# An antibody Fv against a metal-sulfur cluster assembly factor

A phenylalanine ends the target sequence, presenting an aromatic ring beside acidic residues and a proline-containing turn. The target is a metal-sulfur cluster assembly factor, or possibly one domain of it. All structures and binding outcomes here are computed, not measured.

Target: MQPADIPTALKHRLQRIEDPEMGLSILDLGLIYGFEEKDNAVRLTMTLTSPTCPMGGLITDQVEEALAACFPGKPTEVVVTFDPPWTPERMTDDAF

Starting Fv: VH: QVQLVQSGAEVKKPGSSVKVSCKASGYNFDINFLNWVRQAPGQGLEWMGRVFADIGYTDYAEKFKKRVTITADKSTSTAYMELSSLRSEDTAVYYCARLLGKSVKQDYWGQGTLVTVSS VL: EIVLTQSPDFQSVTPKEKVTITCSANSAVKYIYWYQQKPDQSPKLWVHGKGQLASGVPSRFSGSGSGTDFTLTINSLEAEDAATYYCHHRSKYGYTFGGGTKVEIK

Co-folded model of the target and the binder:
Amino acid sequence: MQPADIPTALKHRLQRIEDPEMGLSILDLGLIYGFEEKDNAVRLTMTLTSPTCPMGGLITDQVEEALAACFPGKPTEVVVTFDPPWTPERMTDDAF
Amino acid sequence: QVQLVQSGAEVKKPGSSVKVSCKASGYNFDINFLNWVRQAPGQGLEWMGRVFADIGYTDYAEKFKKRVTITADKSTSTAYMELSSLRSEDTAVYYCARLLGKSVKQDYWGQGTLVTVSS
Amino acid sequence: EIVLTQSPDFQSVTPKEKVTITCSANSAVKYIYWYQQKPDQSPKLWVHGKGQLASGVPSRFSGSGSGTDFTLTINSLEAEDAATYYCHHRSKYGYTFGGGTKVEIK
């Protein structure tokens, strides 16, 4: 699933979430791998720029808050994966 | 706080190679692109390439990609630019630079390294 | 591959007058950055890709344009503005600079 499949309201909130070390939006970095809305539940699959990113918890907490805001009353889940690992090729032109 | 400190000036003969170093401090070197830009005397700026140190990812300008190798050593936060088969037109100041994206953050440039290629 | 063509290569301008520098891309780009460089110095970011001035840049500078055509304007030239100005493009595929425009005080 591509970032363009994300609901507009969620995309706007995610755009404001930045990786504090790179100073770029997680959307501009291409950290979102997928989004699913199934059985009245929501799952967002994402990555981080590194498995040892010290700011990973801060970023994922903000993503969870964005999901909760956009889907009140629904179960939400943020899945972090490094398969495939992130590379700079995932960055969008808006990152530059 | 952010600093990019480059190795000293070099004089080289045509046909040889040069390796310029750039030591970074004051930011997370591994996850930020480091760029190499050169400027021949009286000429404009030329982007040569960049490295993303964490995974060794590189991009090179088409003009240079057959002669330039950009590397990084994460343990010392140091990037290297090696240019081979030097010619007189390679005489230039070589800069390393942290060129950030669309945000209002400040770019950071090294002091430059003069490489003179003469017979 | 993006190619940036600047015009003019050189301007000699009377103090307090307007300077206009153009940058044309060979295909549409989202953002153009501008750099100022004085002799024997590293280039300095001057105008960000969205037109915002870098820290410390006087308000007499402005960047504008879209698509393939972009402009840097100095609405009232000061002596300290004598420098060479470069347009610059950044993308996920690489970076490029325009050829530069040298601005001098007449």

Numbering runs sequentially along each chain. Antibody residues carry a VH or VL prefix, and unprefixed residues belong to the target. Each round modifies the incumbent, the best design so far.

## Round 1: VL Y33N and VL Y95K

The predicted effect of VL Y33N with VL Y95K is reduced binding. Both tyrosines, in CDR-L1 and CDR-L3 respectively, lie against Phe96, and VL Tyr33 also hydrogen-bonds to its backbone. Neither replacement holds a lasting contact. Losing both rings plausibly costs more than a new bond from VL Arg90 to that backbone repays. The starting design stays.

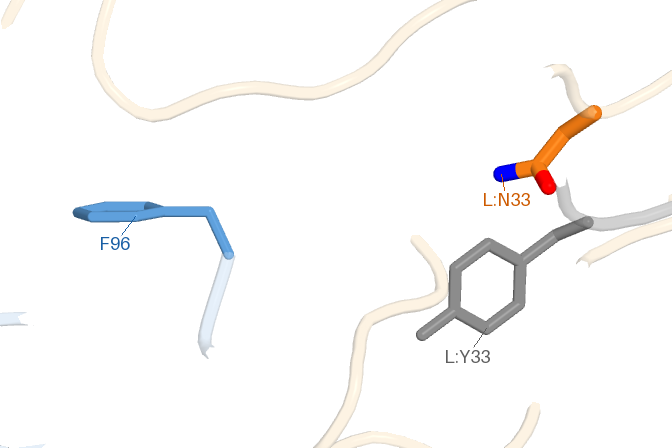
VL Y33N beside Phe96, with the old side chain gray, the new one orange and the target blue. Here and below, any dashes link polar atoms that lie close in one sampled model; a bond that most other predictions lack is treated as absent in the text.

## Round 2: VH I31V and VL S91D

All told, the VH I31V, VL S91D variant is predicted to bind much like the incumbent, which stays. In CDR-H1, the shorter valine preserves isoleucine's contacts with Glu21 and Met22. In CDR-L3, aspartate only grazes Asp93 and Phe96, as serine does.

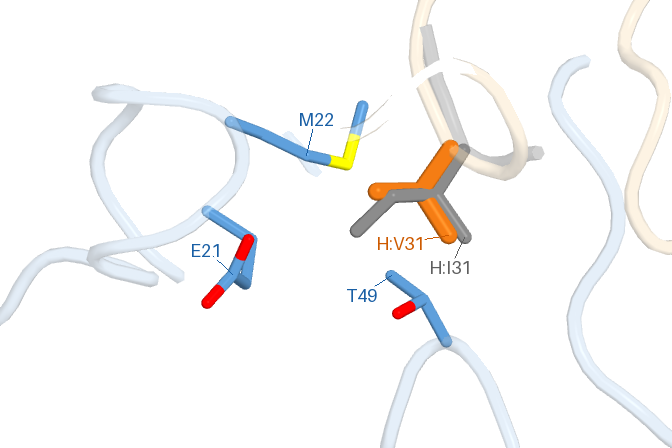
VH I31V with Glu21, Met22 and Thr49.

## Round 3: VL K30S and VL S91K

Given VL K30S and VL S91K, the variant is expected to fall short of the incumbent. Serine cannot reproduce the salt bridge from VL Lys30, in CDR-L1, to Asp94. The variant has no reliable modelled placement, however, so the contribution of each substitution is unknown.

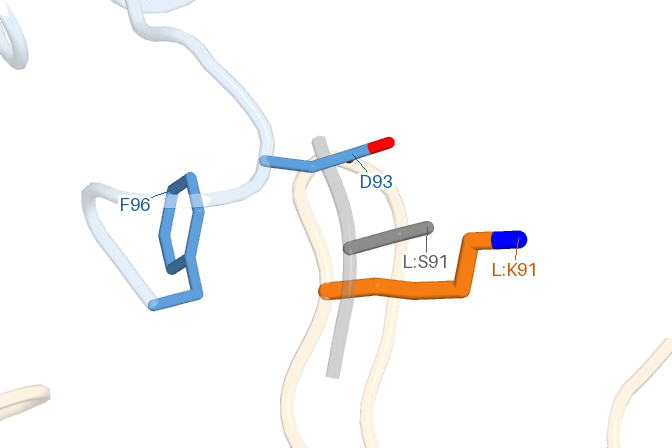
VL S91K with Asp93 and Phe96.

## Round 4: VH K102H and VL S91F

Within the Fv, VH K102H and VL S91F leave predicted affinity about the same. VH Lys102, in CDR-H3, forms a salt bridge with Asp28 and a hydrogen bond to the Asp94 backbone. Histidine merely brushes Gly23, Leu24 and Asp28, while VL Phe91 finds no steady partner. The Fv shifts, and new hydrogen bonds from VH Asn32 to Glu21 and VH Asp54 to Ser50 may compensate. The incumbent stays.

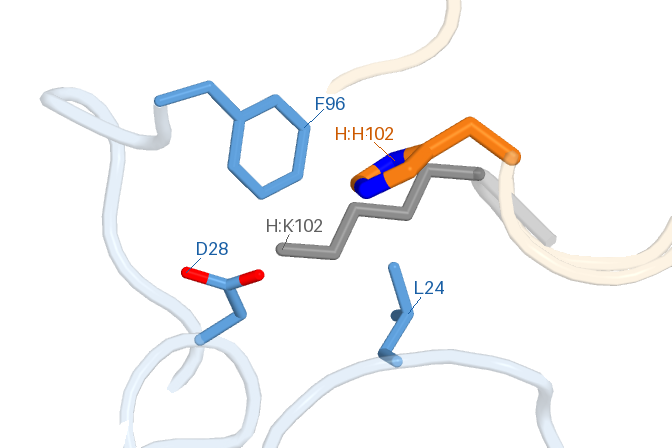
VH K102H with Leu24, Asp28 and Phe96, the old binder laid onto the new pose.

## Round 5: VH N28R and VH F33M

When VH N28R and VH F33M are introduced into CDR-H1, the modelled complex is about as tight as before. Arginine turns a hydrogen bond with Glu21 into a salt bridge. Methionine keeps phenylalanine's contact with Pro88 but loses Phe96. Gain and loss may cancel, and neither substitution is kept.

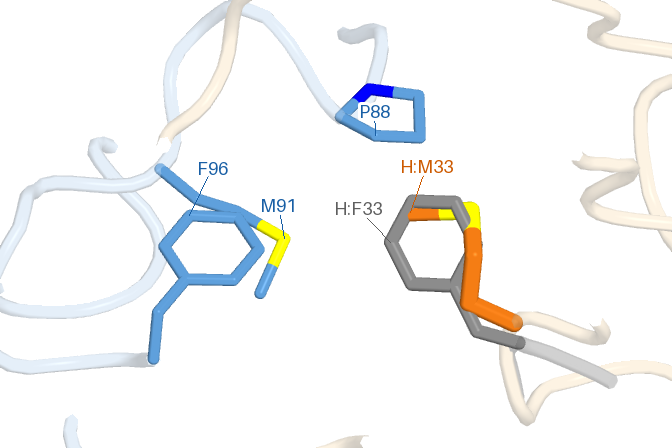
VH F33M with Pro88, Met91 and Phe96.

## Round 6: VL Y33W and VL Y95S

For VL Y33W with VL Y95S, the prediction is essentially unchanged binding, so the incumbent stays. Tryptophan still rests against Phe96, though without the backbone hydrogen bond, and serine loses contact. Comparison with round 1 suggests that an aromatic ring at VL 33 is useful, although the accompanying substitutions differ.

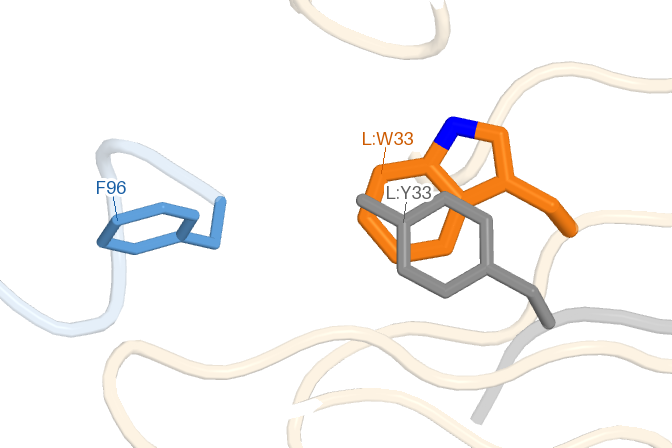
VL Y33W beside Phe96.

## Round 7: VH K102S and VL Y95E

Overall, the VH K102S, VL Y95E variant is computed to bind about as well as the incumbent, which stays. Serine gives up the Asp28 salt bridge and only skims Asp94, Ala95 and Phe96. Glutamate abandons tyrosine's contact with Phe96. The contacts do not explain why these losses are tolerated.

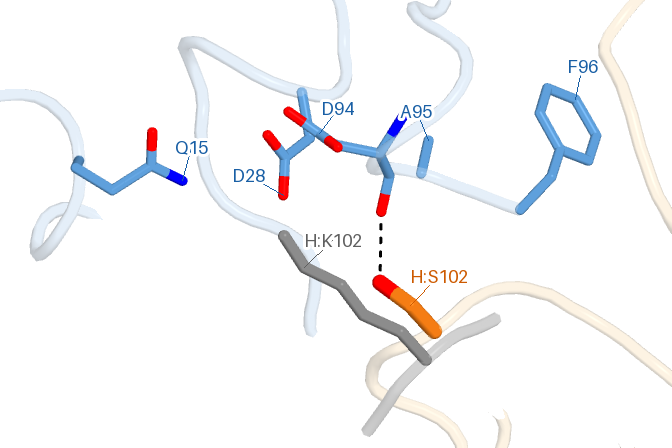
VH K102S with Gln15, Asp28, Asp94, Ala95 and Phe96.

## Round 8: VH I31G and VH Y57W

With VH I31G and VH Y57W, the variant is expected to surpass the incumbent in binding. Glycine surrenders the contact with Glu21 and scarcely reaches Met22. In CDR-H2, tryptophan covers Pro88 and Glu89, as tyrosine does, and VH Phe33 exchanges Phe96 for Met22 and Met91.

The broader ring may suit proline's nonpolar face, or glycine may let neighboring residues settle; their effects cannot be separated. Both enter the new incumbent.

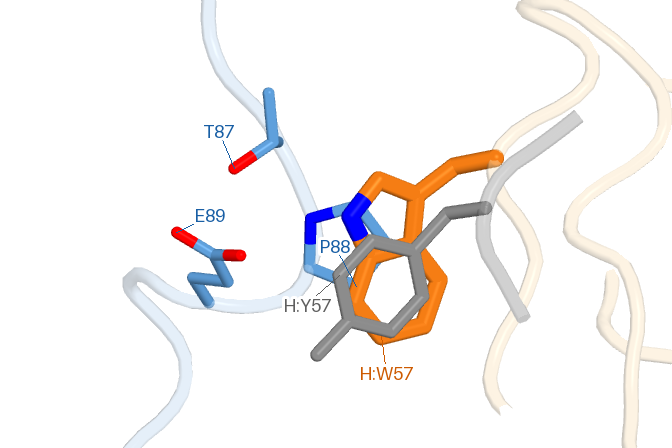
VH Y57W with Thr87, Pro88 and Glu89.

## Round 9: VH I55V and VL S91N

Together, VH I55V and VL S91N decrease predicted affinity. VH Ile55, in CDR-H2, leans on Thr87, whereas valine only grazes Trp86 and Thr87, suggesting insufficient reach. VL Asn91 remains marginal. Despite gains elsewhere, VH Phe52 loses Met22 and VL Tyr33 loses its bond to the Phe96 backbone. The pair is dropped.

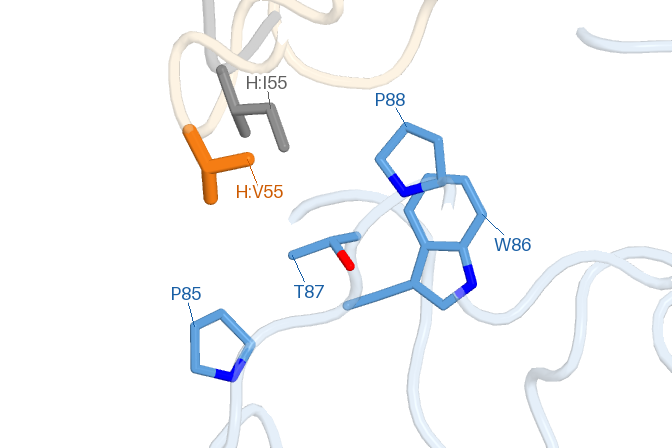
VH I55V with Pro85, Trp86, Thr87 and Pro88.

## Round 10: VH G101L and VL R90Q

When VH G101L and VL R90Q are introduced, the predicted complex is tighter. In CDR-H3, glycine hardly reaches the target, but leucine sets a hydrophobic side chain against Phe96. In CDR-L3, glutamine keeps arginine's contact with that residue without the charge. VH Ser103 gains a hydrogen bond to the Met22 backbone and contacts with Gly23 and Leu24, while VH Asn28 loses its bond to Glu21.

Fuller enclosure of Phe96 is a plausible cause, though neither substitution is tested alone. Both are carried forward.

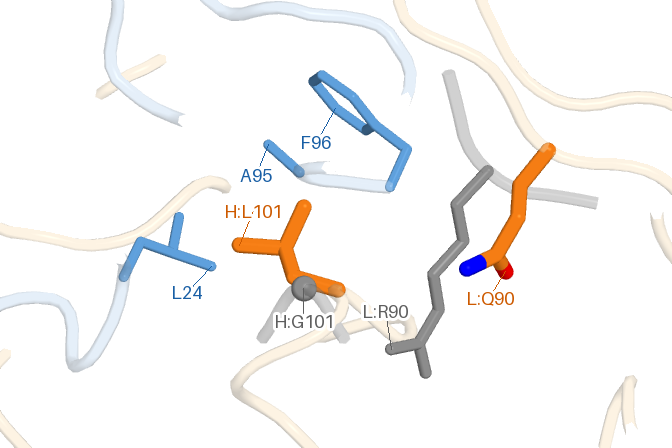
VH G101L and VL R90Q with Leu24, Ala95 and Phe96.

## Round 11: VL S91N and VL K92N

The forecast for VL S91N with VL K92N is weaker binding. VL Lys92, in CDR-L3, lies along Thr92, Asp93 and Phe96, bonding to the Met91 backbone and, through its own backbone, to Asp93. Asparagine retains only the Met91 and Phe96 interactions, perhaps because it is shorter. VL 91 stays peripheral, and VL Gln90 loses Phe96. The incumbent stands.

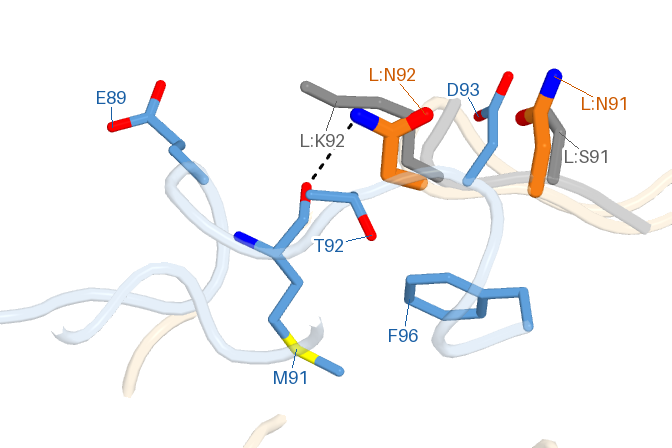
VL K92N and VL S91N with Glu89, Met91, Thr92, Asp93 and Phe96.

## Round 12: VH K102M and VL K92N

On balance, the VH K102M, VL K92N variant is predicted to bind more weakly. VH Lys102 now contacts Leu24 and Ala95, bonds backbone to backbone with Ala95, and pairs with Asp28. Uncharged methionine instead engages Met22, Gly23 and Leu24 in a shifted pose.

VL Asn92 hydrogen-bonds to Met91, Thr92 and Asp93, but VH Ser103 loses its Met22 bond and VH Trp57 loses Thr87. The new contacts apparently do not repay the old, and the incumbent stays.

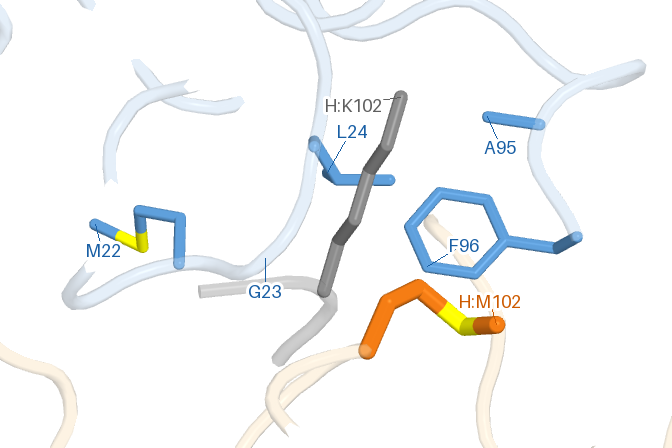
VH K102M with Met22, Gly23, Leu24, Ala95 and Phe96, the old binder laid onto the new pose.

## Round 13: VH S103Y and VL S91T

Given VH S103Y and VL S91T, binding is expected to fall below the incumbent's. Tyrosine loses serine's bond to the Met22 backbone and its contacts with Gly23 and Leu24, perhaps because the ring cannot fit so close to this loop. VL Thr91, like serine, only brushes Asp93 and Phe96. Neither is kept.

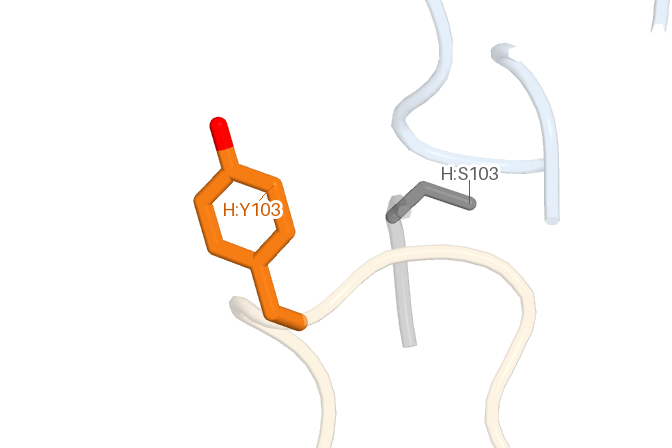
VH S103Y, the old binder laid onto the new pose, with no target residue near enough to draw.

## Round 14: VH F52A and VH K102L

In combination, VH F52A and VH K102L sharply decrease predicted affinity. Alanine removes a CDR-H2 ring that spans Met22, Trp86 and Pro88, and leucine removes the charge facing Asp28. Either loss could matter, but the variant's position is too uncertain to tell. The incumbent stays.

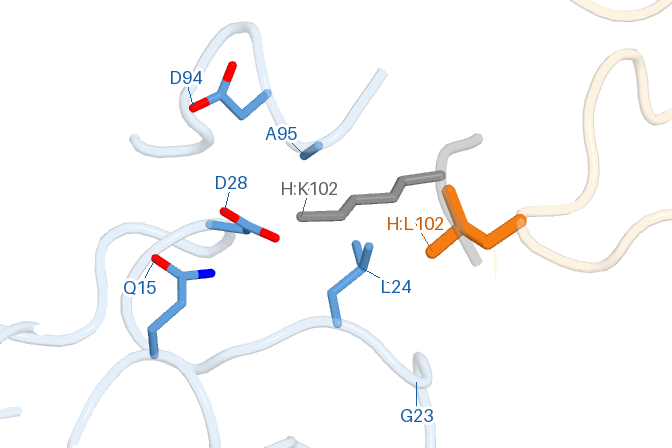
VH K102L with Gln15, Gly23, Leu24, Asp28, Asp94 and Ala95, the variant laid onto the earlier design's pose.

## Round 15: VH N28E and VH I55T

When VH N28E and VH I55T are introduced, the computed complex is weaker. Neither new residue keeps a steady contact. VH Asn28 is by now only glancing Glu21, which could repel glutamate. Threonine, shorter and more polar than isoleucine, loses Thr87, echoing round 9. The pair is dropped.

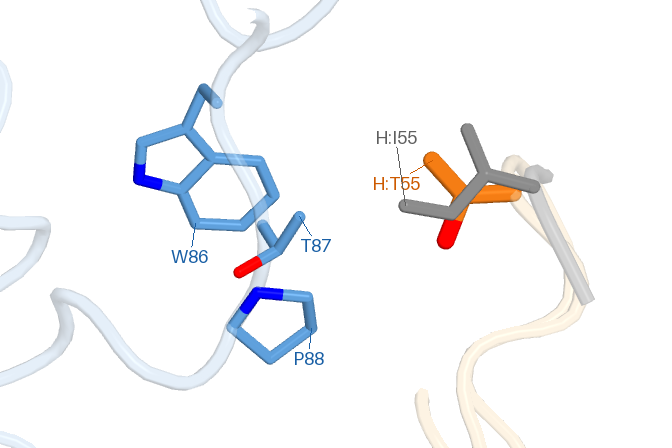
VH I55T with Trp86, Thr87 and Pro88.

## Round 16: VH R50G and VH K102D

The prediction for VH R50G with VH K102D is greatly reduced binding. Glycine removes the CDR-H2 arginine side chain that lies against Phe96, and aspartate puts a negative charge where lysine pairs with Asp28. Lost packing and repulsion are both plausible, but no dependable pose emerges to check them. The incumbent stays.

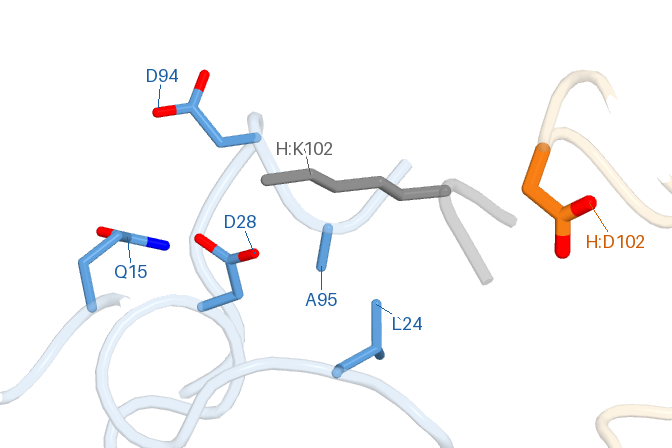
VH K102D with Gln15, Leu24, Asp28, Asp94 and Ala95, the variant laid onto the earlier design's pose.

## The resulting design and the target's preferences

The best design comes from round 10 and carries VH I31G, VH Y57W, VH G101L and VL R90Q. It is predicted to bind far better than the start, with moderate confidence in the modelled interface.

Final Fv: VH: QVQLVQSGAEVKKPGSSVKVSCKASGYNFDGNFLNWVRQAPGQGLEWMGRVFADIGWTDYAEKFKKRVTITADKSTSTAYMELSSLRSEDTAVYYCARLLLKSVKQDYWGQGTLVTVSS VL: EIVLTQSPDFQSVTPKEKVTITCSANSAVKYIYWYQQKPDQSPKLWVHGKGQLASGVPSRFSGSGSGTDFTLTINSLEAEDAATYYCHHQSKYGYTFGGGTKVEIK

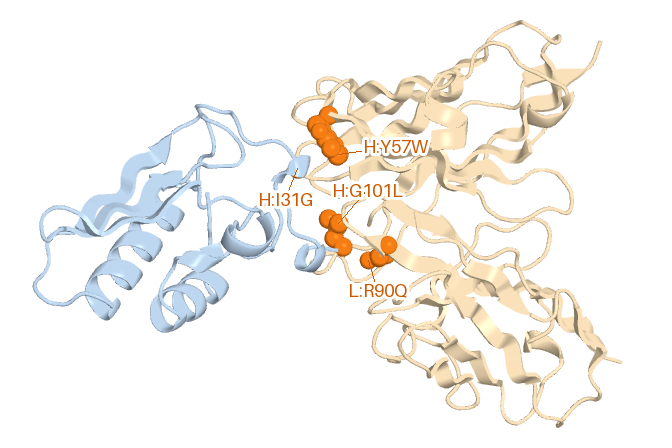
The whole final complex, target pale blue and binder pale orange, with side chains that differ from the start as orange spheres.

The predictions favor surrounding Phe96 with aromatic and aliphatic surface, here from VH Phe33, VH Arg50, VH Leu101, VL Gln90 and VL Lys92. Around Trp86, Thr87 and Pro88, they favor large rings at VH 52 and VH 57 and isoleucine at VH 55. A small polar residue at VH 103 suits the loop from Met22 to Leu24.

Lysines at VL 30 and VH 102 complement Asp94 and Asp28, although the Asp28 bridge appears dispensable in the starting design. VL 91 offers little contact with any residue tried.

Because substitutions come in pairs, these preferences remain inferences. The predictions argue against shortening VH 55 or VL 92, enlarging VH 103, stripping the side chains at VH 50 or VH 52, removing both VL rings near Phe96, and placing acids opposite Glu21 or Asp28.